The target is zinc finger CCCH domain-containing protein 19 (NERD) from Arabidopsis thaliana.

Target sequence: SDETMEWASKELLDLVVHMRRGDRSFLPMLEVQTLLLAYIKRYNLRDPRRKSQVICDSRLQNLFGKSHVGHFEMLNLLDSHFLK

Starting antibody Fv, numbered sequentially along each chain: VH: QVQLVESGGGVVQPGRSLRLSCTASGFTFNSWDMFWVRQAPGKGLEWVAAISYDGRDKYYADSVKGRFTISRDNSKNILFLQMDSLRLEDTAVYYCARDDWAAAFDIWGQGTLVTFSS VL: DIQMTQSPSSVSASVGDRVTITCRASQGIYRWLAWYQQKPGKAPKLLIYDASSLQSGVPSRFSGSGSGSDFTLTISSLQPEDFATYYCQQTNTFPYTFGGGTKVEHK

A model of the two together, with the target as the first chain:
């Protein structure tokens, strides 16, 4: 694929396109964080035993490479998915 | 039952150091991200520092970066704020708070006051 | 960082009044906003999260509304214990910044 022409990784674009009904246009980090939080709450992914952590579904596991990810850990991992 | 108690505040001279402690009880401390938030007399709330549940990620407000260090001892349920090179503008009540990041800061300590002698 | 602007900075009210406080974010935060109550000498107390969800133990006279950039806290019938300062906080994007506060004081 021609990922070098996109503003984000395939995994991040998958999340963005899903949340924005197919719109893949550029989204700054702050708005990506808004969508990520909306995603986590929509699908009830917060770990009820470890409130600082998310239990990743398949999409978030592709994005973050882990089955569980902490809040600040997600912020650190997101940066590498911005390709410009 | 669920409680955060700050200590270590006091009167200091500018340029000196002070270490604040926050003792947690009634909940599983090592499952929660923690924050220090301060409030200057008669002023609003300002976040100061944040630390992840496992202590690996630490963040600081620009106003304190390089001078303050947040840490935690999960075996003793204590959160710390080491404050070096203190300035007059650091005068505040310092609160520790438990971060329910999906909902906000749901538990706060009573605060500990840091002031300066003239 | 996202800037949070509260208005008014103070309001004078009587017991029984309907009090409305507003909070504006410098960019869209959807509904990721919290409200806190703080009485003199005390720590802040969480009232509302996710713009409109009432924290456990908070009286139903408190309500929150809004989305995007503009948010409102309403006290439907002010009680004597409600004289306090109120803060909003965006919970969308770290760092979670606070508004400047609104003091509700006895007329």
């Amino acid at each position: 694929s021609d990922e070098t022409m996109e503003w984000a990784s395939k995994e991040l674009l998958d999340l963005v396109v899903h949340m924005r009904r197919g719109d893949r246009s550029f989204l700054p980090m702050l708005e990506v964080q808004t969508l990520l939080l909306a995603y986590i709450k929509r699908y009830n992914l917060r770990d009820p035993r470890r409130k600082s952590q998310v239990i990743c579904d398949s999409r978030l596991q592709n994005l973050f490479g882990k089955s569980h990810v902490g809040h600040f850990e997600m912020l650190n991992l997101l940066d590498s998915h911005f390709l410009k | 039952q669920v409680q955060l108690v700050e200590s270590g505040g006091g009167v200091v001279q500018p340029g000196r150091s002070l270490r604040l402690s926050c003792t947690a009880s009634g909940f599983t401390f090592n499952s929660w991200d923690m924050f220090w938030v301060r409030q200057a007399p008669g002023k609003g709330l300002e976040w100061v520092a944040a630390i992840s549940y496992d202590g690996r990620d630490k963040y600081y407000a620009d106003s304190v970066k390089g001078r303050f260090t947040i840490s935690r001892d999960n075996s003793k349920n204590i959160l710390f704020l080491q404050m070096d090179s203190l300035r007059l503008e650091d005068t505040a009540v310092y609160y520790c708070a438990r971060d329910d990041w999906a909902a906000a800061f749901d538990i706060w300590g009573q605060g500990t006051l840091v002031t300066f002698s003239s | 960082d996202i800037q949070m602007t509260q208005s008014p900075s103070s309001v004078s009210a009587s017991v029984g009044d309907r009090v409305t406080i507003t909070c504006r974010a410098s960019q869209g935060i959807y509904r990721w906003l919290a409200w806190y109550q703080q009485k003199p000498g005390k720590a802040p107390k969480l009232l509302i999260y996710d713009a409109s969800s009432l924290q456990s133990g908070v009286p139903s006279r408190f309500s929150g509304s809004g989305s995007g950039s503009d948010f409102t806290l309403t006290i439907s019938s002010l009680q004597p214990e409600d004289f306090a300062t109120y803060y909003c906080q965006q919970t969308n994007t770290f760092p979670y910044t606070f508004g400047g506060g609104t003091k509700v004081e006895h007329k």

Every structure and binding verdict here comes from computation rather than experiment.

## Variant 1

How does heavy-chain D to F at position 57 compare with the starting design?

It is a better predicted binder and becomes the current lead. D57 rests against target F72 and hydrogen-bonds to target N76. The ring gives up that bond but covers target F72, E73 and N76, suggesting that this helical patch favors broad packing. Neighboring heavy-chain R56 gains a salt bridge with target E73, although it also approaches the like-charged target K66.

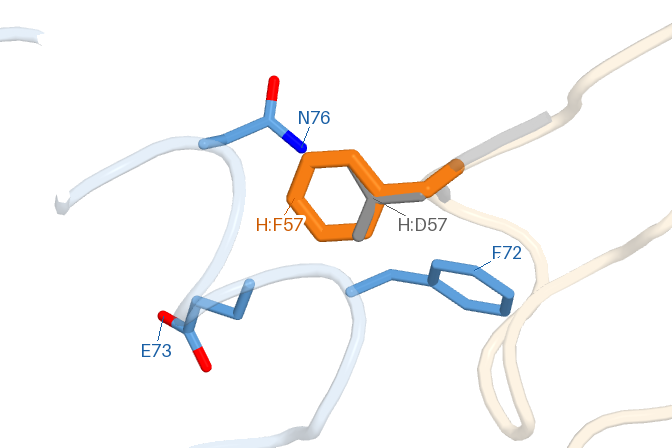
Heavy-chain D to F at position 57 beside target F72, E73 and N76, with the old side chain gray, the new one orange and target residues blue. The close-ups each come from a single predicted structure, whose polar contacts are dashed; the description keeps to bonds found in a majority of the models.

## Variant 2

What happens when heavy-chain D to T at position 33 joins light-chain Q to W at position 27 and W to K at position 32?

Predicted affinity is far lower, and the mutations are dropped. In the current lead, heavy-chain D33 meets target F72, light-chain Q27 meets target L30, and light-chain W32 spans target T34, L37, A38 and K41. The variant cannot be placed reliably, so its contacts are unknown. A lysine near target K41 might be repelled, but no single mutation can be blamed.

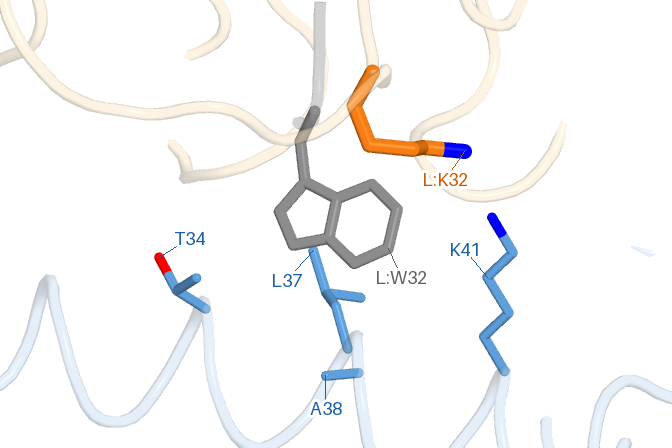
Light-chain W to K at position 32, with target T34, L37, A38 and K41.

## Variant 3

How do light-chain Y to S at position 30 and N to A at position 92 fare together?

Predicted binding is about the same, so neither is kept. Both original residues lie against target T34, and N92 hydrogen-bonds to it, whereas the smaller replacements only graze the target. New packing of light-chain T93 on target Q33 and light-chain F94 on target L75 may compensate.

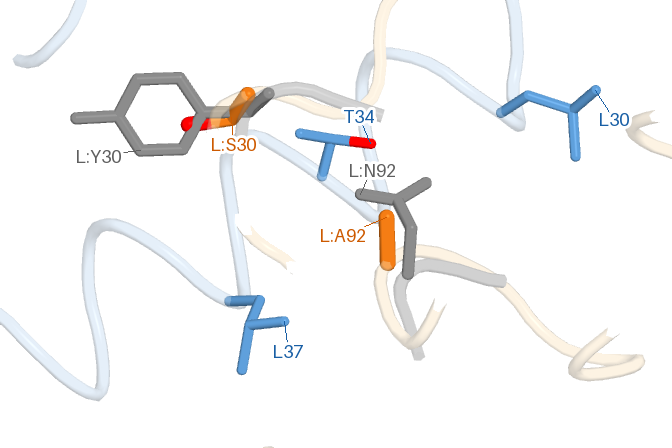
Light-chain Y to S at position 30 and N to A at position 92, with target L30, T34 and L37.

## Variant 4

What follows from heavy-chain A to D at position 103, plus light-chain N to S at position 92 and T to V at position 93?

The trio outperforms the current lead in silico and is carried forward. Where A103 has no stable contact, D103 forms salt bridges with target K41 and R46. S92 preserves the hydrogen bond to target T34. V93 still touches target L30 and trades a hydrogen bond to target Q33 for packing. Charge pairing plausibly helps, though its contribution is not isolated.

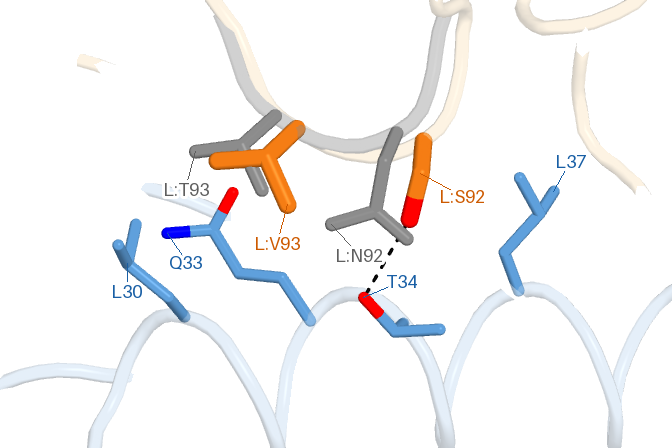
Light-chain N to S at position 92 and T to V at position 93, with target L30, Q33, T34 and L37.

## Variant 5

What does light-chain R to A at position 31 do?

It comes out roughly level in the prediction, and the current lead stays. Neither side chain engages the target consistently, so the arginine appears dispensable.

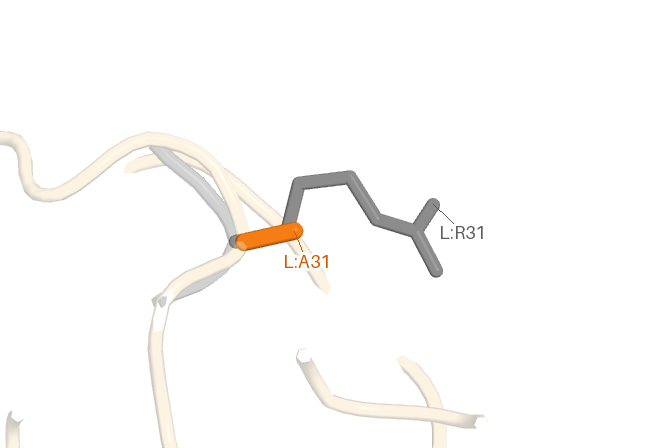
Light-chain R to A at position 31, with no target residue near enough to draw.

## Variant 6

How does heavy-chain W to Q at position 32 fare?

It is probably a poorer predicted binder and is set aside. Both residues contact target K51, but tryptophan's broad ring may support the long lysine side chain better. Elsewhere, heavy-chain Y59 loses its hydrogen bond to target N76.

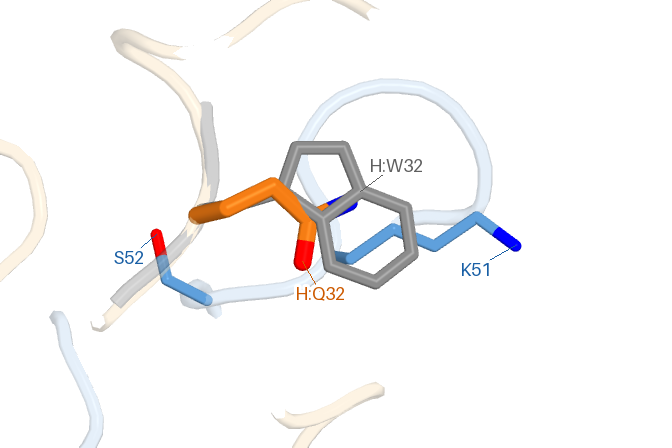
Heavy-chain W to Q at position 32, with target K51 and S52.

## Variant 7

What does light-chain R to S at position 31 do?

It is predicted to improve binding and joins the current lead. Serine hydrogen-bonds to target K41, where arginine has no lasting partner. Because alanine makes little difference, the hydroxyl probably matters more than removing the positive charge. Heavy-chain W101 also gains a backbone hydrogen bond with target K51 while losing its bond to target H71.

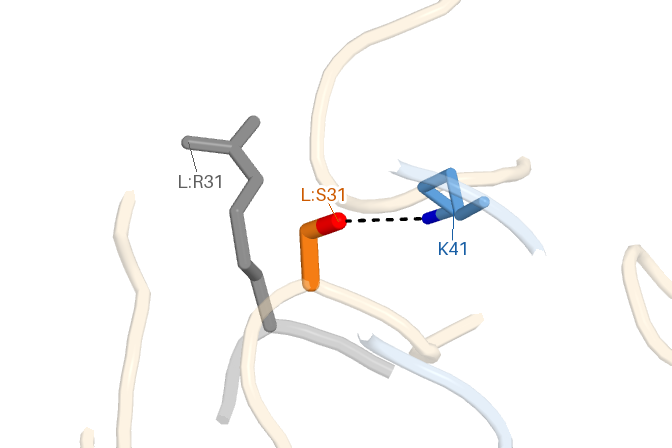
Light-chain R to S at position 31, with target K41.

## Variant 8

Where does heavy-chain F to M at position 35 rank?

It comes out far behind in the prediction and is discarded. Methionine, like phenylalanine, touches target F72, so that contact alone does not explain the drop. Heavy-chain S31 loses backbone hydrogen bonds with target K51 and S52, hinting that the flexible replacement unsettles its loop.

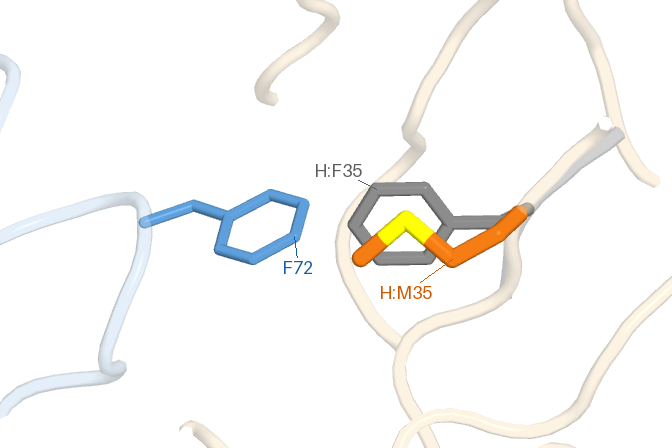
Heavy-chain F to M at position 35, with target F72.

## Variant 9

What happens with light-chain Y to S at position 30 alone?

It is predicted to impair binding greatly, so tyrosine stays. The ring lies along target T34 and A38, whereas serine scarcely reaches T34. Heavy-chain D100 also loses its salt bridge with target K51. Variant 3 tolerates this mutation in different company, so the ring's value may depend on context: its contact with target A38 appears only with variant 4.

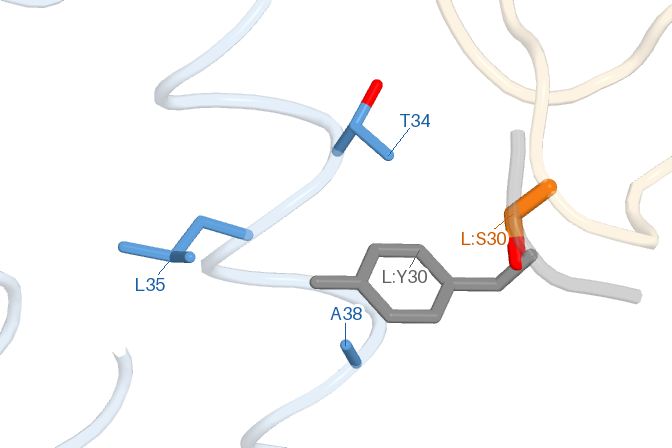
Light-chain Y to S at position 30, with target T34, L35 and A38.

## Variant 10

How does heavy-chain Y to M at position 59 combine with light-chain W to D at position 32?

Predicted affinity is essentially unchanged, and neither is adopted. M59 loses tyrosine's contacts with target F72 and N76. Light-chain W32 leans on target L37, K41 and R46, while D32 keeps the L37 contact and forms a salt bridge with K41. Gains and losses may cancel.

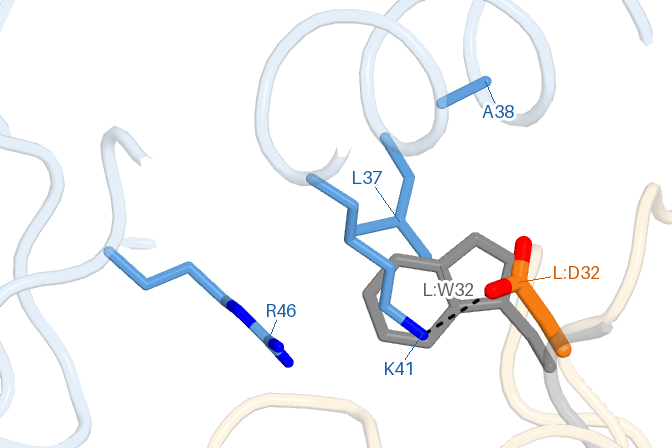
Light-chain W to D at position 32, with target L37, A38, K41 and R46.

## Variant 11

What results from heavy-chain S to D at position 31 and F to H at position 35?

This variant comes out slightly ahead in the prediction and becomes the current lead. D31 retains serine's backbone hydrogen bonds with target K51 and S52 and adds a salt bridge to target R50. H35 only brushes target F72, which phenylalanine presses against. An acid should suit this basic loop, but the two effects cannot be separated.

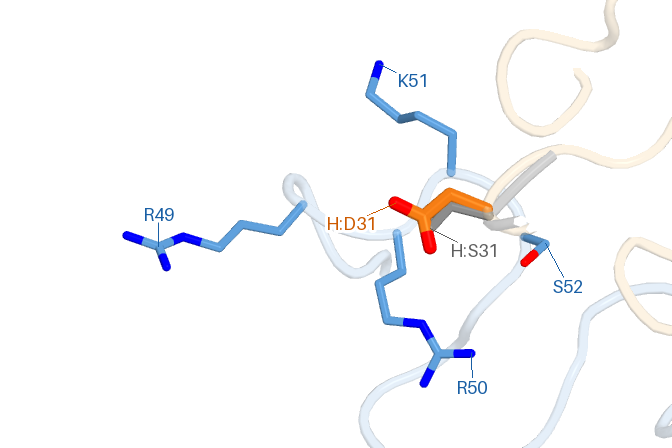
Heavy-chain S to D at position 31, with target R49, R50, K51 and S52.

## Variant 12

How does light-chain T to I at position 91 fare?

It underperforms by a wide margin in silico and is dropped. Both residues merely skim target L37, leaving no direct explanation. The bulkier side chain may disturb nearby loops, since heavy-chain W101 loses its hold on target Q53.

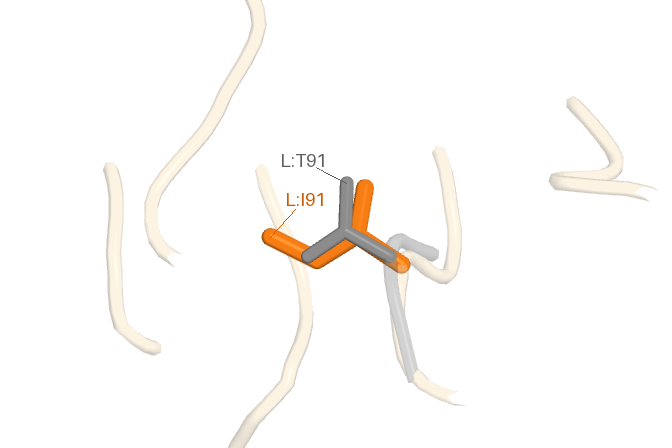
Light-chain T to I at position 91, with no target residue near enough to draw.

## Variant 13

What is the effect of light-chain Q to N at position 27?

It is a comparable predicted binder, and glutamine stays. The shorter amide still touches target L30 but loses contact with target E31 and hydrogen bonds to target T34 and the L30 backbone. Those bonds apparently add little.

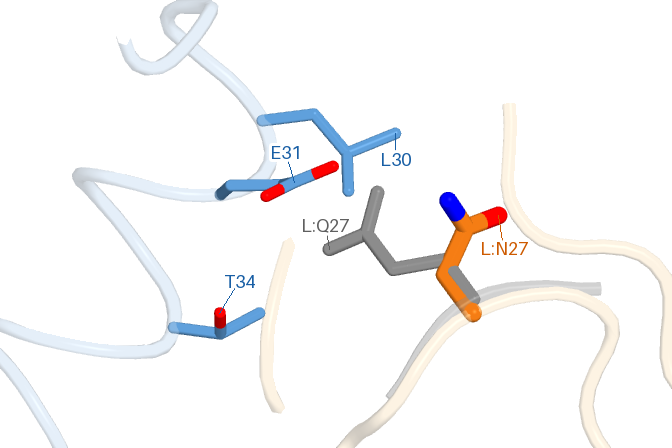
Light-chain Q to N at position 27, with target L30, E31 and T34.

## Variant 14

Where does light-chain S to H at position 92 rank?

It roughly ties in silico, so serine remains. Both residues sit against target T34. Histidine adds a hydrogen bond there while light-chain Q27 loses its own, perhaps an even exchange.

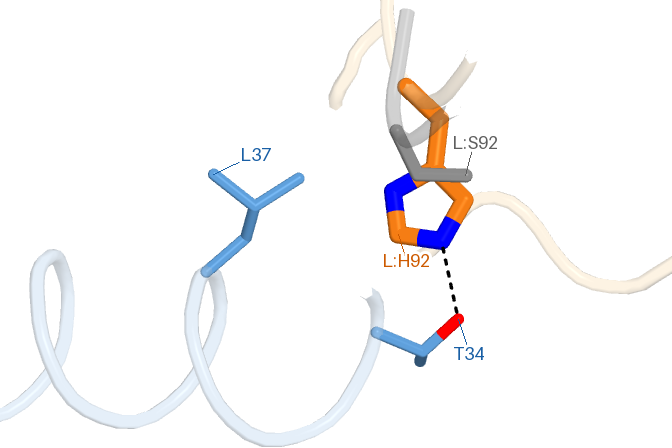
Light-chain S to H at position 92, with target T34 and L37.

## What the predictions favor

The overall best is variant 11, a far better predicted binder than the start: VH: QVQLVESGGGVVQPGRSLRLSCTASGFTFNDWDMHWVRQAPGKGLEWVAAISYDGRFKYYADSVKGRFTISRDNSKNILFLQMDSLRLEDTAVYYCARDDWADAFDIWGQGTLVTFSS VL: DIQMTQSPSSVSASVGDRVTITCRASQGIYSWLAWYQQKPGKAPKLLIYDASSLQSGVPSRFSGSGSGSDFTLTISSLQPEDFATYYCQQTSVFPYTFGGGTKVEHK

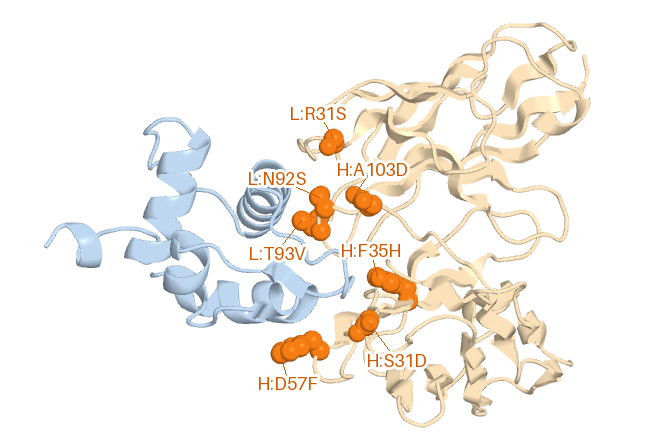
The final complex, with the target pale blue, the binder pale orange and side chains that differ from the start as orange spheres.

The predictions favor aromatic packing: heavy-chain F57 over target F72, E73 and N76, light-chain Y30 along target T34 and A38, and probably heavy-chain W32 against target K51. Heavy-chain W101, never mutated here, contacts a broad patch that includes target I40, R46, V54 and H71.

Basic target residues appear to want acidic or hydroxyl partners. Light-chain S31 serves target K41, while heavy-chain D31 and D103 pair with target R50 and R46 respectively, though both acids are tested only in combinations. Light-chain positions 27 and 92 tolerate some variation.

The predictions disfavor methionine at heavy-chain 35, isoleucine at light-chain 91, serine at light-chain 30 in the later background, and the combination that puts lysine at light-chain 32.